Interviewer: One glutamate stands out at this site, contacted by both chains of our antibody Fv. It belongs to a GGDEF domain-containing protein from Mitsuokella.

The target is: MTRLANVKGLLFLLAQYLDEYRFGHRNFVAVFIRIRAIDRLLRRYGEEACNELLGCIADEIRRIVGPVGASGRFDRNQFLVFSQYTSQEEVRDLGQRLRTGIEAIHSFGQRSCTLFVEMHMAYPQDQSDFYEDIIAALLDRWKKKS

The starting Fv is: VH: QVQLQESGPGLVKPSETLSLTCTVSGFSVDSLFWHWVRQAPGKGLEWLGVIFLFDKAIYNTPFTSRLTISVDTSKNQFSLKLSSVTAADTAVYYCARGLGADKQHWGQGTLVTVSS VL: EIVLTQSPDFQSVTPKEKVTITCRASQSVRSLLHWYQQKPDQSPKLLIKHASTLESGIPSRFSGSGSGTDFTLTINSLEAEDAATYYCQQRFFLPPTFGQGTKLEIK

Here is the predicted structure of the unmutated complex.
Amino acid sequence: MTRLANVKGLLFLLAQYLDEYRFGHRNFVAVFIRIRAIDRLLRRYGEEACNELLGCIADEIRRIVGPVGASGRFDRNQFLVFSQYTSQEEVRDLGQRLRTGIEAIHSFGQRSCTLFVEMHMAYPQDQSDFYEDIIAALLDRWKKKS
Amino acid sequence: QVQLQESGPGLVKPSETLSLTCTVSGFSVDSLFWHWVRQAPGKGLEWLGVIFLFDKAIYNTPFTSRLTISVDTSKNQFSLKLSSVTAADTAVYYCARGLGADKQHWGQGTLVTVSS
Amino acid sequence: EIVLTQSPDFQSVTPKEKVTITCRASQSVRSLLHWYQQKPDQSPKLLIKHASTLESGIPSRFSGSGSGTDFTLTINSLEAEDAATYYCQQRFFLPPTFGQGTKLEIK
């Protein structure tokens, strides 16, 4: 099992981030991550064999995001990260660290793997953004890229 | 331009399954959050659950064993099934879009009476 | 689960007067508190989002204030069409919950 928040936990965390954005003036980014190889590996090897891989991915995301950020698993091959930032360079660094860290995972158990990270970012807009709007914007981007 | 319309039987017998459909126009059901809310006669509003990403559902705790929300993208509809109904399930049922979003839309509501 | 307690449950008011409705949450919901208006045989209508942001198309006589656990809806000069039931709703915790409602009638 991953040690990441589930979908309900993600919505709760997002609501907290939005509150701090609106009243605490703390900018944050939502980073949506899809790893298509997970679906293929799950079909090929089954869930038990892939639990180690999912755990490794979850551990890497938590390590990169740290204790002040938030992360959760949205679906079998999809993850969501929330992180406060003070500059766009910090956002680019976060994205690069997530991609590099996850793509450095080349094996689980006795099996090899190649992971490619698809990544999209969404930002709150002033005074009107709700968590459903942010999630919907990320989903629309995935639909267009599918 | 977004419109939501509830449809289904207005009368359901005790122990049977209450089944409602919300038909959506002006938007695709696969792009937003779709909610069910009900209101017993003379009572307040009660949130039942939400569906998004086609099959991600969150249900209010008292309903987790009886409630199913689903999406039919070919008909641009989402649906509610509530099993093992009793008189306590008599209510006006609303479908709604985006209760945690910048814009909200509500259906007109449909009364469902649970009676022999 | 978060309980929202509104006050008063019912109020009969004279047009042009100021009306204040309160909502108290059992735990802090930060700013994630919405106000709805519901007229008989109609669906709820969002008035105020995030405690104080007026929804597009809502008359400026409506306003909201508060954060944490104590929130207020104010109608600054009541109009006849404002006779309705008003609900607060929190979205900070799951499940989202509604207050029991405040019914306003015109004298």

Designer: That is Glu132. Target residues have no prefix, while H: and L: mark the binder's heavy and light chains, each numbered sequentially. The structures are computed, so every effect on binding is a prediction rather than a measurement.

Interviewer: Is H:A101W, in CDR-H3, something I'd regret ordering?

Designer: Probably; predicted binding gets worse. H:Ala101 just grazes Phe130, Glu132 and Asp133, and the tryptophan variant has no reliable placement. The large ring may not fit.

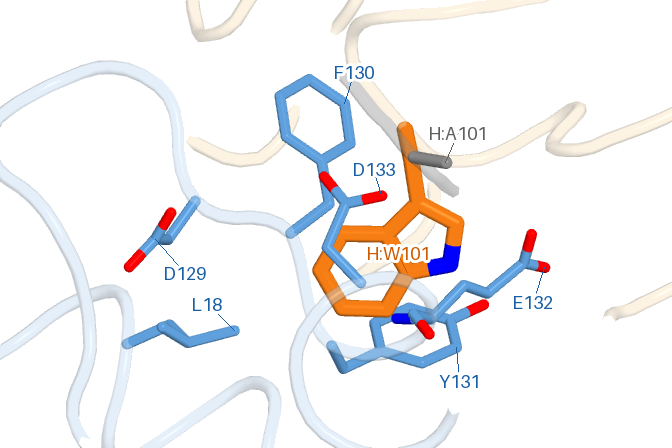
H:A101W is overlaid on the earlier pose near Phe130, Glu132 and Asp133, with the old side chain gray, the new one orange and target residues blue. The close-ups each come from a single predicted structure, whose polar contacts are dashed; some don't hold up in repeat predictions, and the text doesn't count them.

Interviewer: I only have budget for improvements. Does L:F93Y qualify?

Designer: It doesn't; modelled binding goes down. In CDR-L3, L:Phe93 rests against Phe12, whereas tyrosine leaves the pose uncertain. A hydroxyl may be unwelcome at that nonpolar contact.

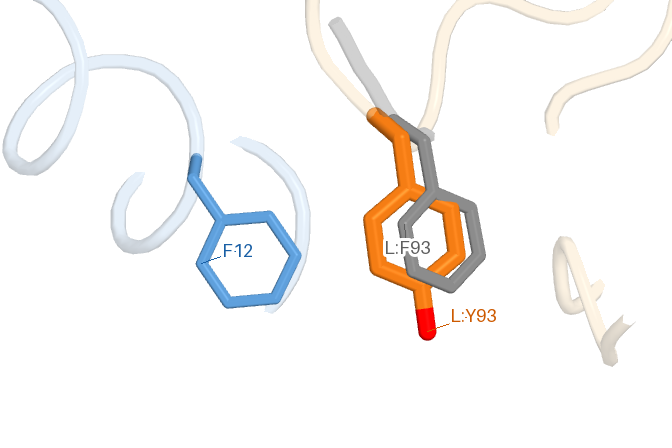
L:F93Y is shown beside Phe12.

Interviewer: Is H:G100N predicted to bind more strongly?

Designer: No, the prediction is weaker binding. H:Gly100 in CDR-H3 hydrogen-bonds to Glu132 through its backbone. Asparagine gives no dependable pose, perhaps because the loop needs glycine's small size or flexibility.

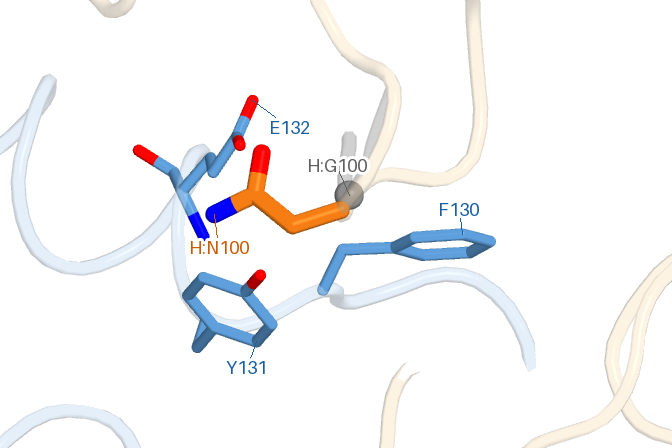
H:G100N is overlaid on the earlier pose near Phe130, Tyr131 and Glu132.

Interviewer: If we swap in H:K56M, does the binder hold on differently?

Designer: Yes, it is expected to lose some hold. H:Lys56 in CDR-H2 forms a salt bridge with Asp75. Methionine has similar length but no charge, a plausible cause, though its pose is unresolved.

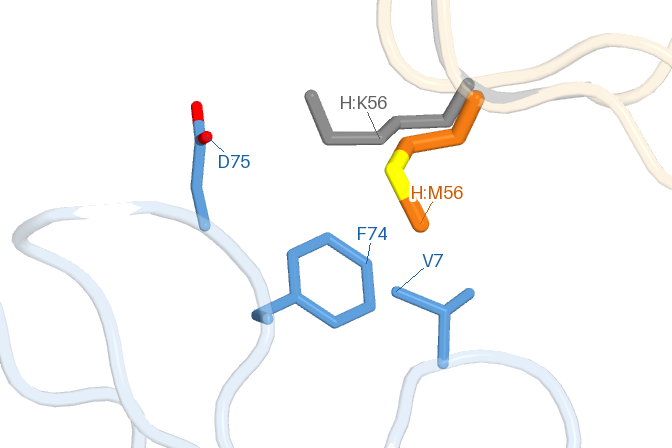
H:K56M is overlaid on the earlier pose near Val7, Phe74 and Asp75.

Interviewer: Is H:D102K worth synthesizing for tighter binding?

Designer: Yes, predicted binding is far better. In CDR-H3, lysine keeps the aspartate's Ser128 contact and backbone hydrogen bond to Asp133, and adds salt bridges to Asp126 and Asp129. Reversing the charge likely turns repulsion from this acidic loop into attraction. H:Gly100 also gains a backbone bond with Tyr131, and L:Leu32 meets Phe130. This variant replaces the start as our reference.

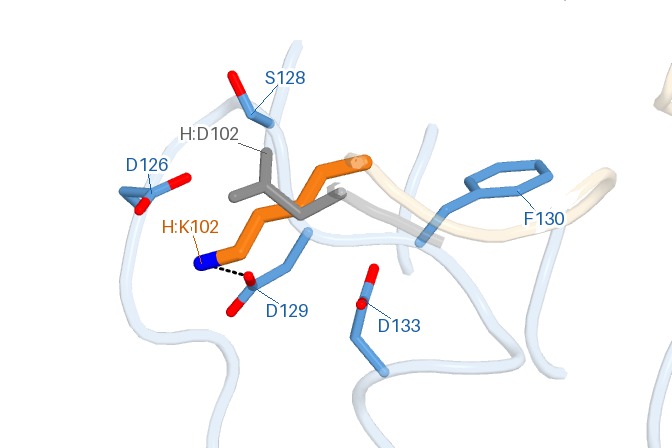
H:D102K is shown with Asp126, Ser128, Asp129 and Asp133.

Interviewer: Would I regret adding H:F33N to that reference?

Designer: Very likely; computed binding is far worse. H:Phe33 in CDR-H1 lies against Glu132 and Ile135. A small polar amide probably cannot replace that broad surface, and no trustworthy pose emerges.

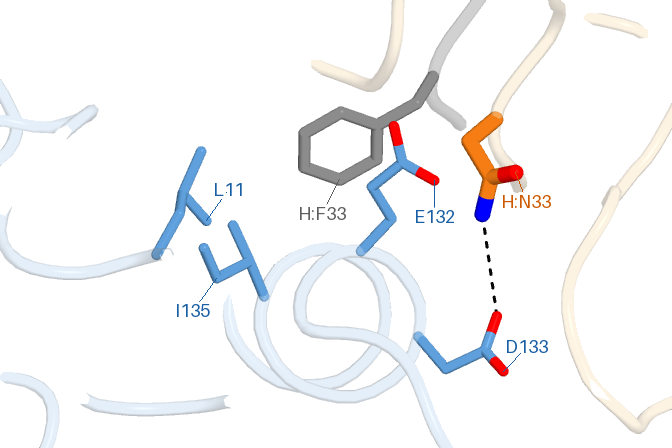
H:F33N is shown with Leu11, Glu132 and Ile135.

Interviewer: Does H:F33R earn a place in my budget?

Designer: It doesn't; predicted binding falls steeply, again without a settled pose. Arginine is large and could in principle pair with Glu132, so the two substitutions together suggest that the ring's nonpolar packing matters.

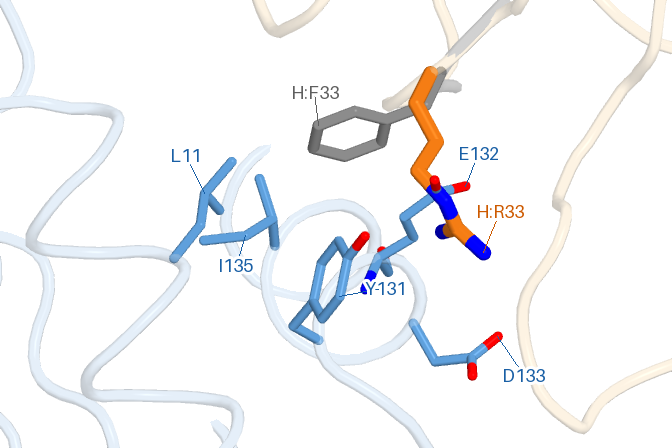
H:F33R is overlaid on the earlier pose near Glu132 and Ile135.

Interviewer: Should L:F92L bind more strongly?

Designer: Yes, according to the prediction. Like phenylalanine, leucine at this CDR-L3 position touches Phe12 and Gln16. Elsewhere, H:Leu32 gains contact with Ile135 and Leu139, and L:Arg30 with Gln16, while L:Ser31 loses a hydrogen bond to Asp19. The smaller side chain may let the Fv settle better. This becomes the reference.

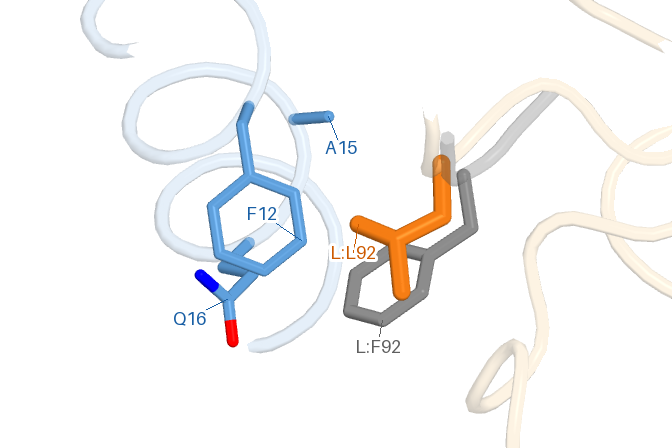
L:F92L is shown with Phe12, Ala15 and Gln16.

Interviewer: Does swapping in L:H50Y alter the hold?

Designer: Not really; modelled binding is about the same. In CDR-L2, histidine hydrogen-bonds to Arg22, while tyrosine bonds to the backbone of Ser128 and Asp129. Both touch Arg22 and Phe23. Meanwhile, H:Gly100 loses its bonding to Glu132, and H:Leu32 leaves Ile135. Gains and losses may cancel, and the reference keeps histidine.

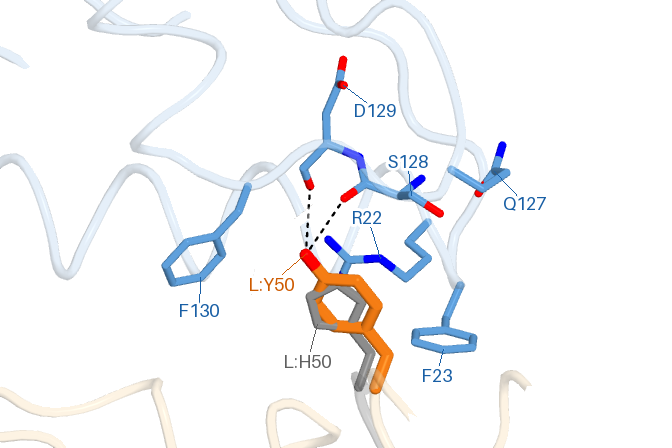
L:H50Y is shown with Arg22, Phe23, Ser128 and Asp129.

Interviewer: Is H:L32Y worth making?

Designer: Likely so; predicted binding improves. This CDR-H1 leucine contacts Ile135, Ala136 and Leu139. Tyrosine keeps Ala136 and lies against Asp133, hydrogen-bonding to it, which may suit this partly polar helix. H:Lys56 gains contacts with Phe74 and Asp75, although H:Gly100 loses its bonding to Glu132 and L:His50 leaves Phe23. The change joins the reference.

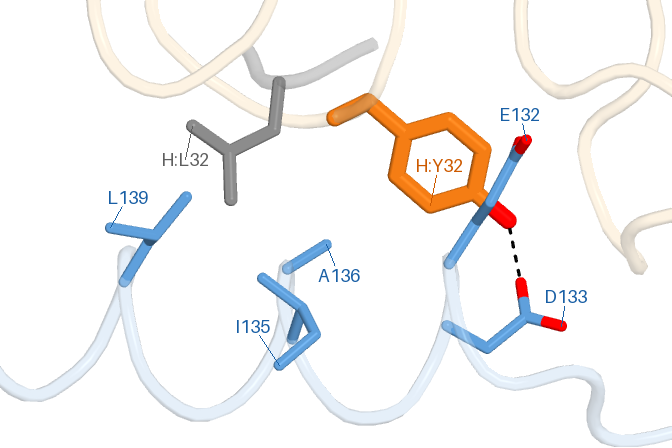
H:L32Y is shown with Asp133, Ile135, Ala136 and Leu139.

Interviewer: Would I regret ordering H:Y32N as the next step?

Designer: Probably; expected binding is weaker. Asparagine loses the Asp133 interactions and only brushes Ala136. Polarity alone seems insufficient without tyrosine's reach and surface.

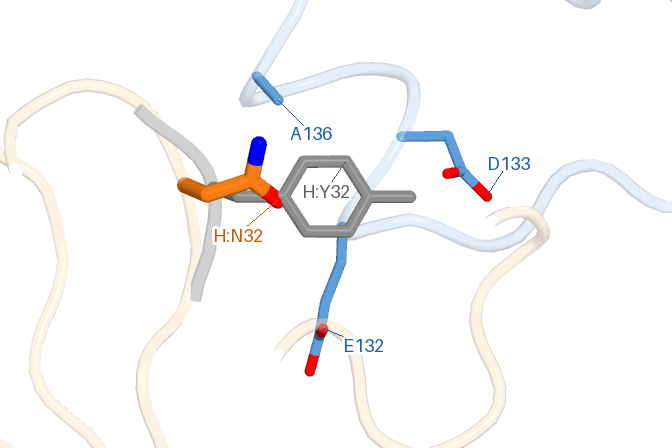
H:Y32N is shown with Glu132, Asp133 and Ala136.

Interviewer: Does H:I58T qualify for the budget?

Designer: It doesn't; computed binding drops sharply. H:Ile58 in CDR-H2 leans on Lys8, whereas threonine makes no lasting contact. H:Lys56 loses its hold on Phe74, and H:Leu99 its backbone bond to Glu132, though H:Gly100 bonds there again. Isoleucine's nonpolar bulk may help seat the heavy chain.

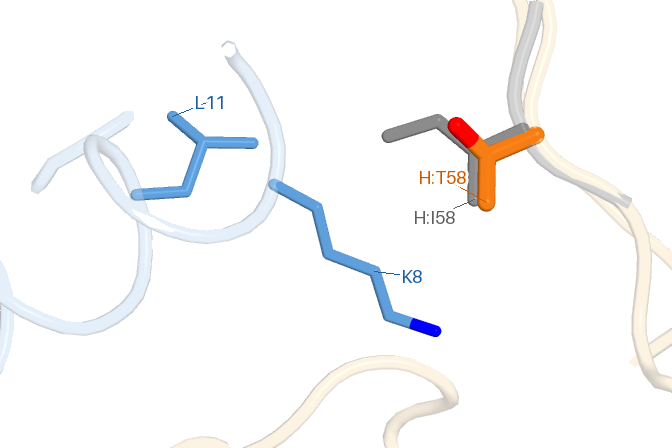
H:I58T is shown with Lys8 and Leu11.

Interviewer: Is H:G100L predicted to bind more tightly?

Designer: No, it is predicted to bind more weakly. Glycine now only skims Phe130, while leucine contacts Phe130, Tyr131 and Glu132, with backbone bonding to Glu132. However, L:Arg91 loses its Glu132 salt bridge and Tyr131 hydrogen bond, and H:Lys56 its bond to Phe74. The added bulk apparently displaces more valuable interactions.

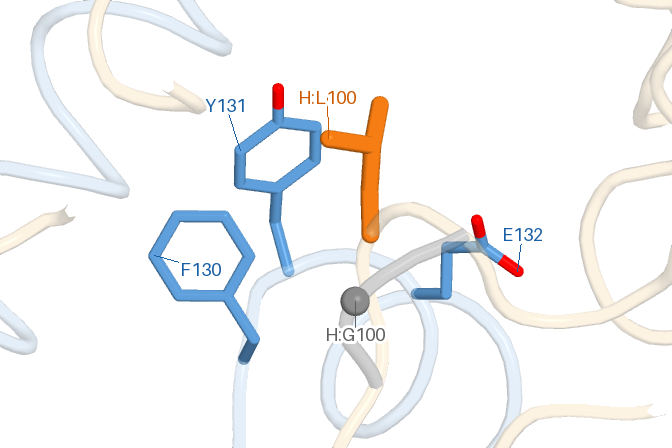
H:G100L is shown near Phe130, Tyr131 and Glu132, with the old binder overlaid on the new pose.

Interviewer: With L:R30Y, does the binder hold on any differently?

Designer: Yes, its modelled grip weakens. L:Arg30 in CDR-L1 forms salt bridges with Asp19 and Glu20. Tyrosine touches Asp19 and hydrogen-bonds to Gln16, but that probably cannot repay the lost charge pairing. Some heavy-chain contacts shift too.

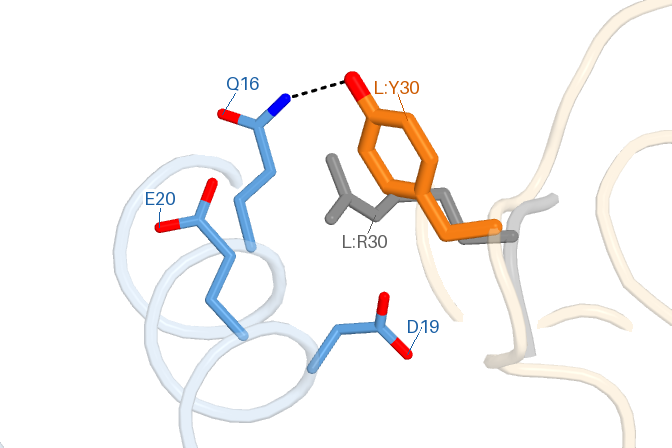
L:R30Y is shown with Gln16, Asp19 and Glu20.

Interviewer: Is L:R91G worth synthesizing?

Designer: No, it is expected to bind worse. L:Arg91 in CDR-L3 rests on Phe130, hydrogen-bonds to Tyr131 and pairs with Glu132. Glycine scarcely reaches the two aromatics and offers no charge, which likely explains the decline. H:Ile58 also loses contact with Lys8.

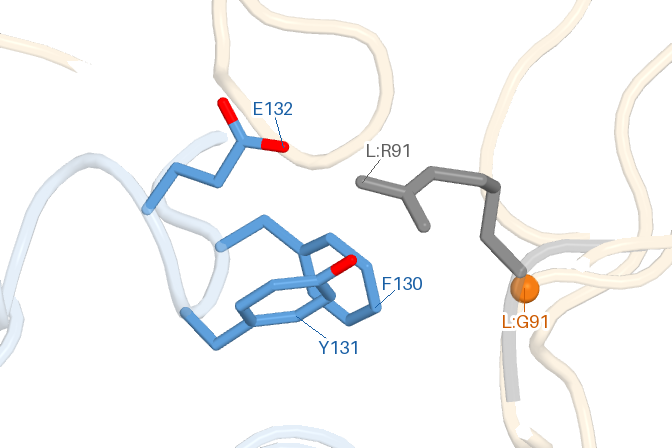
L:R91G is shown with Phe130, Tyr131 and Glu132.

Interviewer: Which design ranks highest overall?

Designer: The one carrying H:D102K, L:F92L and H:L32Y. Its predicted binding is far better than the start's, and its interface is modelled with confidence.

Its sequence is: VH: QVQLQESGPGLVKPSETLSLTCTVSGFSVDSYFWHWVRQAPGKGLEWLGVIFLFDKAIYNTPFTSRLTISVDTSKNQFSLKLSSVTAADTAVYYCARGLGAKKQHWGQGTLVTVSS VL: EIVLTQSPDFQSVTPKEKVTITCRASQSVRSLLHWYQQKPDQSPKLLIKHASTLESGIPSRFSGSGSGTDFTLTINSLEAEDAATYYCQQRLFLPPTFGQGTKLEIK

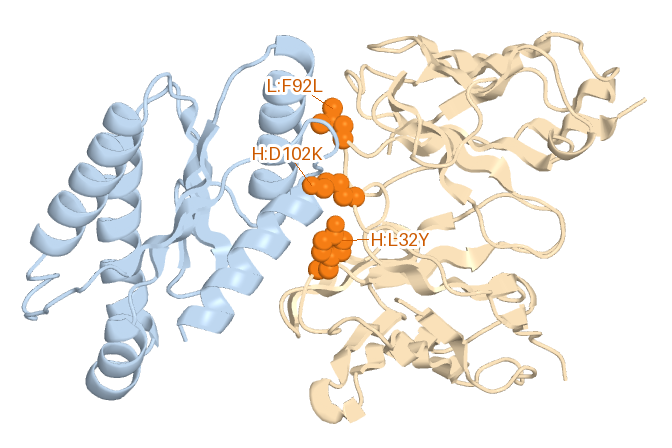
The final complex shows the target in pale blue and the binder in pale orange, with side chains that differ from the start as orange spheres.

Interviewer: So what does this target want from a binder?

Designer: The predictions favor positive charges facing its acidic groups: H:Lys102 at Asp126 and Asp129, H:Lys56 at Asp75, L:Arg30 at Asp19 and Glu20, and L:Arg91 at Glu132. They also favor nonpolar packing from H:Phe33 on Glu132 and Ile135, H:Ile58 on Lys8, and L:Leu92 and L:Phe93 on Phe12, with H:Tyr32 reaching Asp133 for a hydrogen bond. They argue against removing those charges, putting polar groups in place of H:Phe33, H:Ile58 or L:Phe93, or crowding Glu132 by enlarging H:Gly100 or H:Ala101.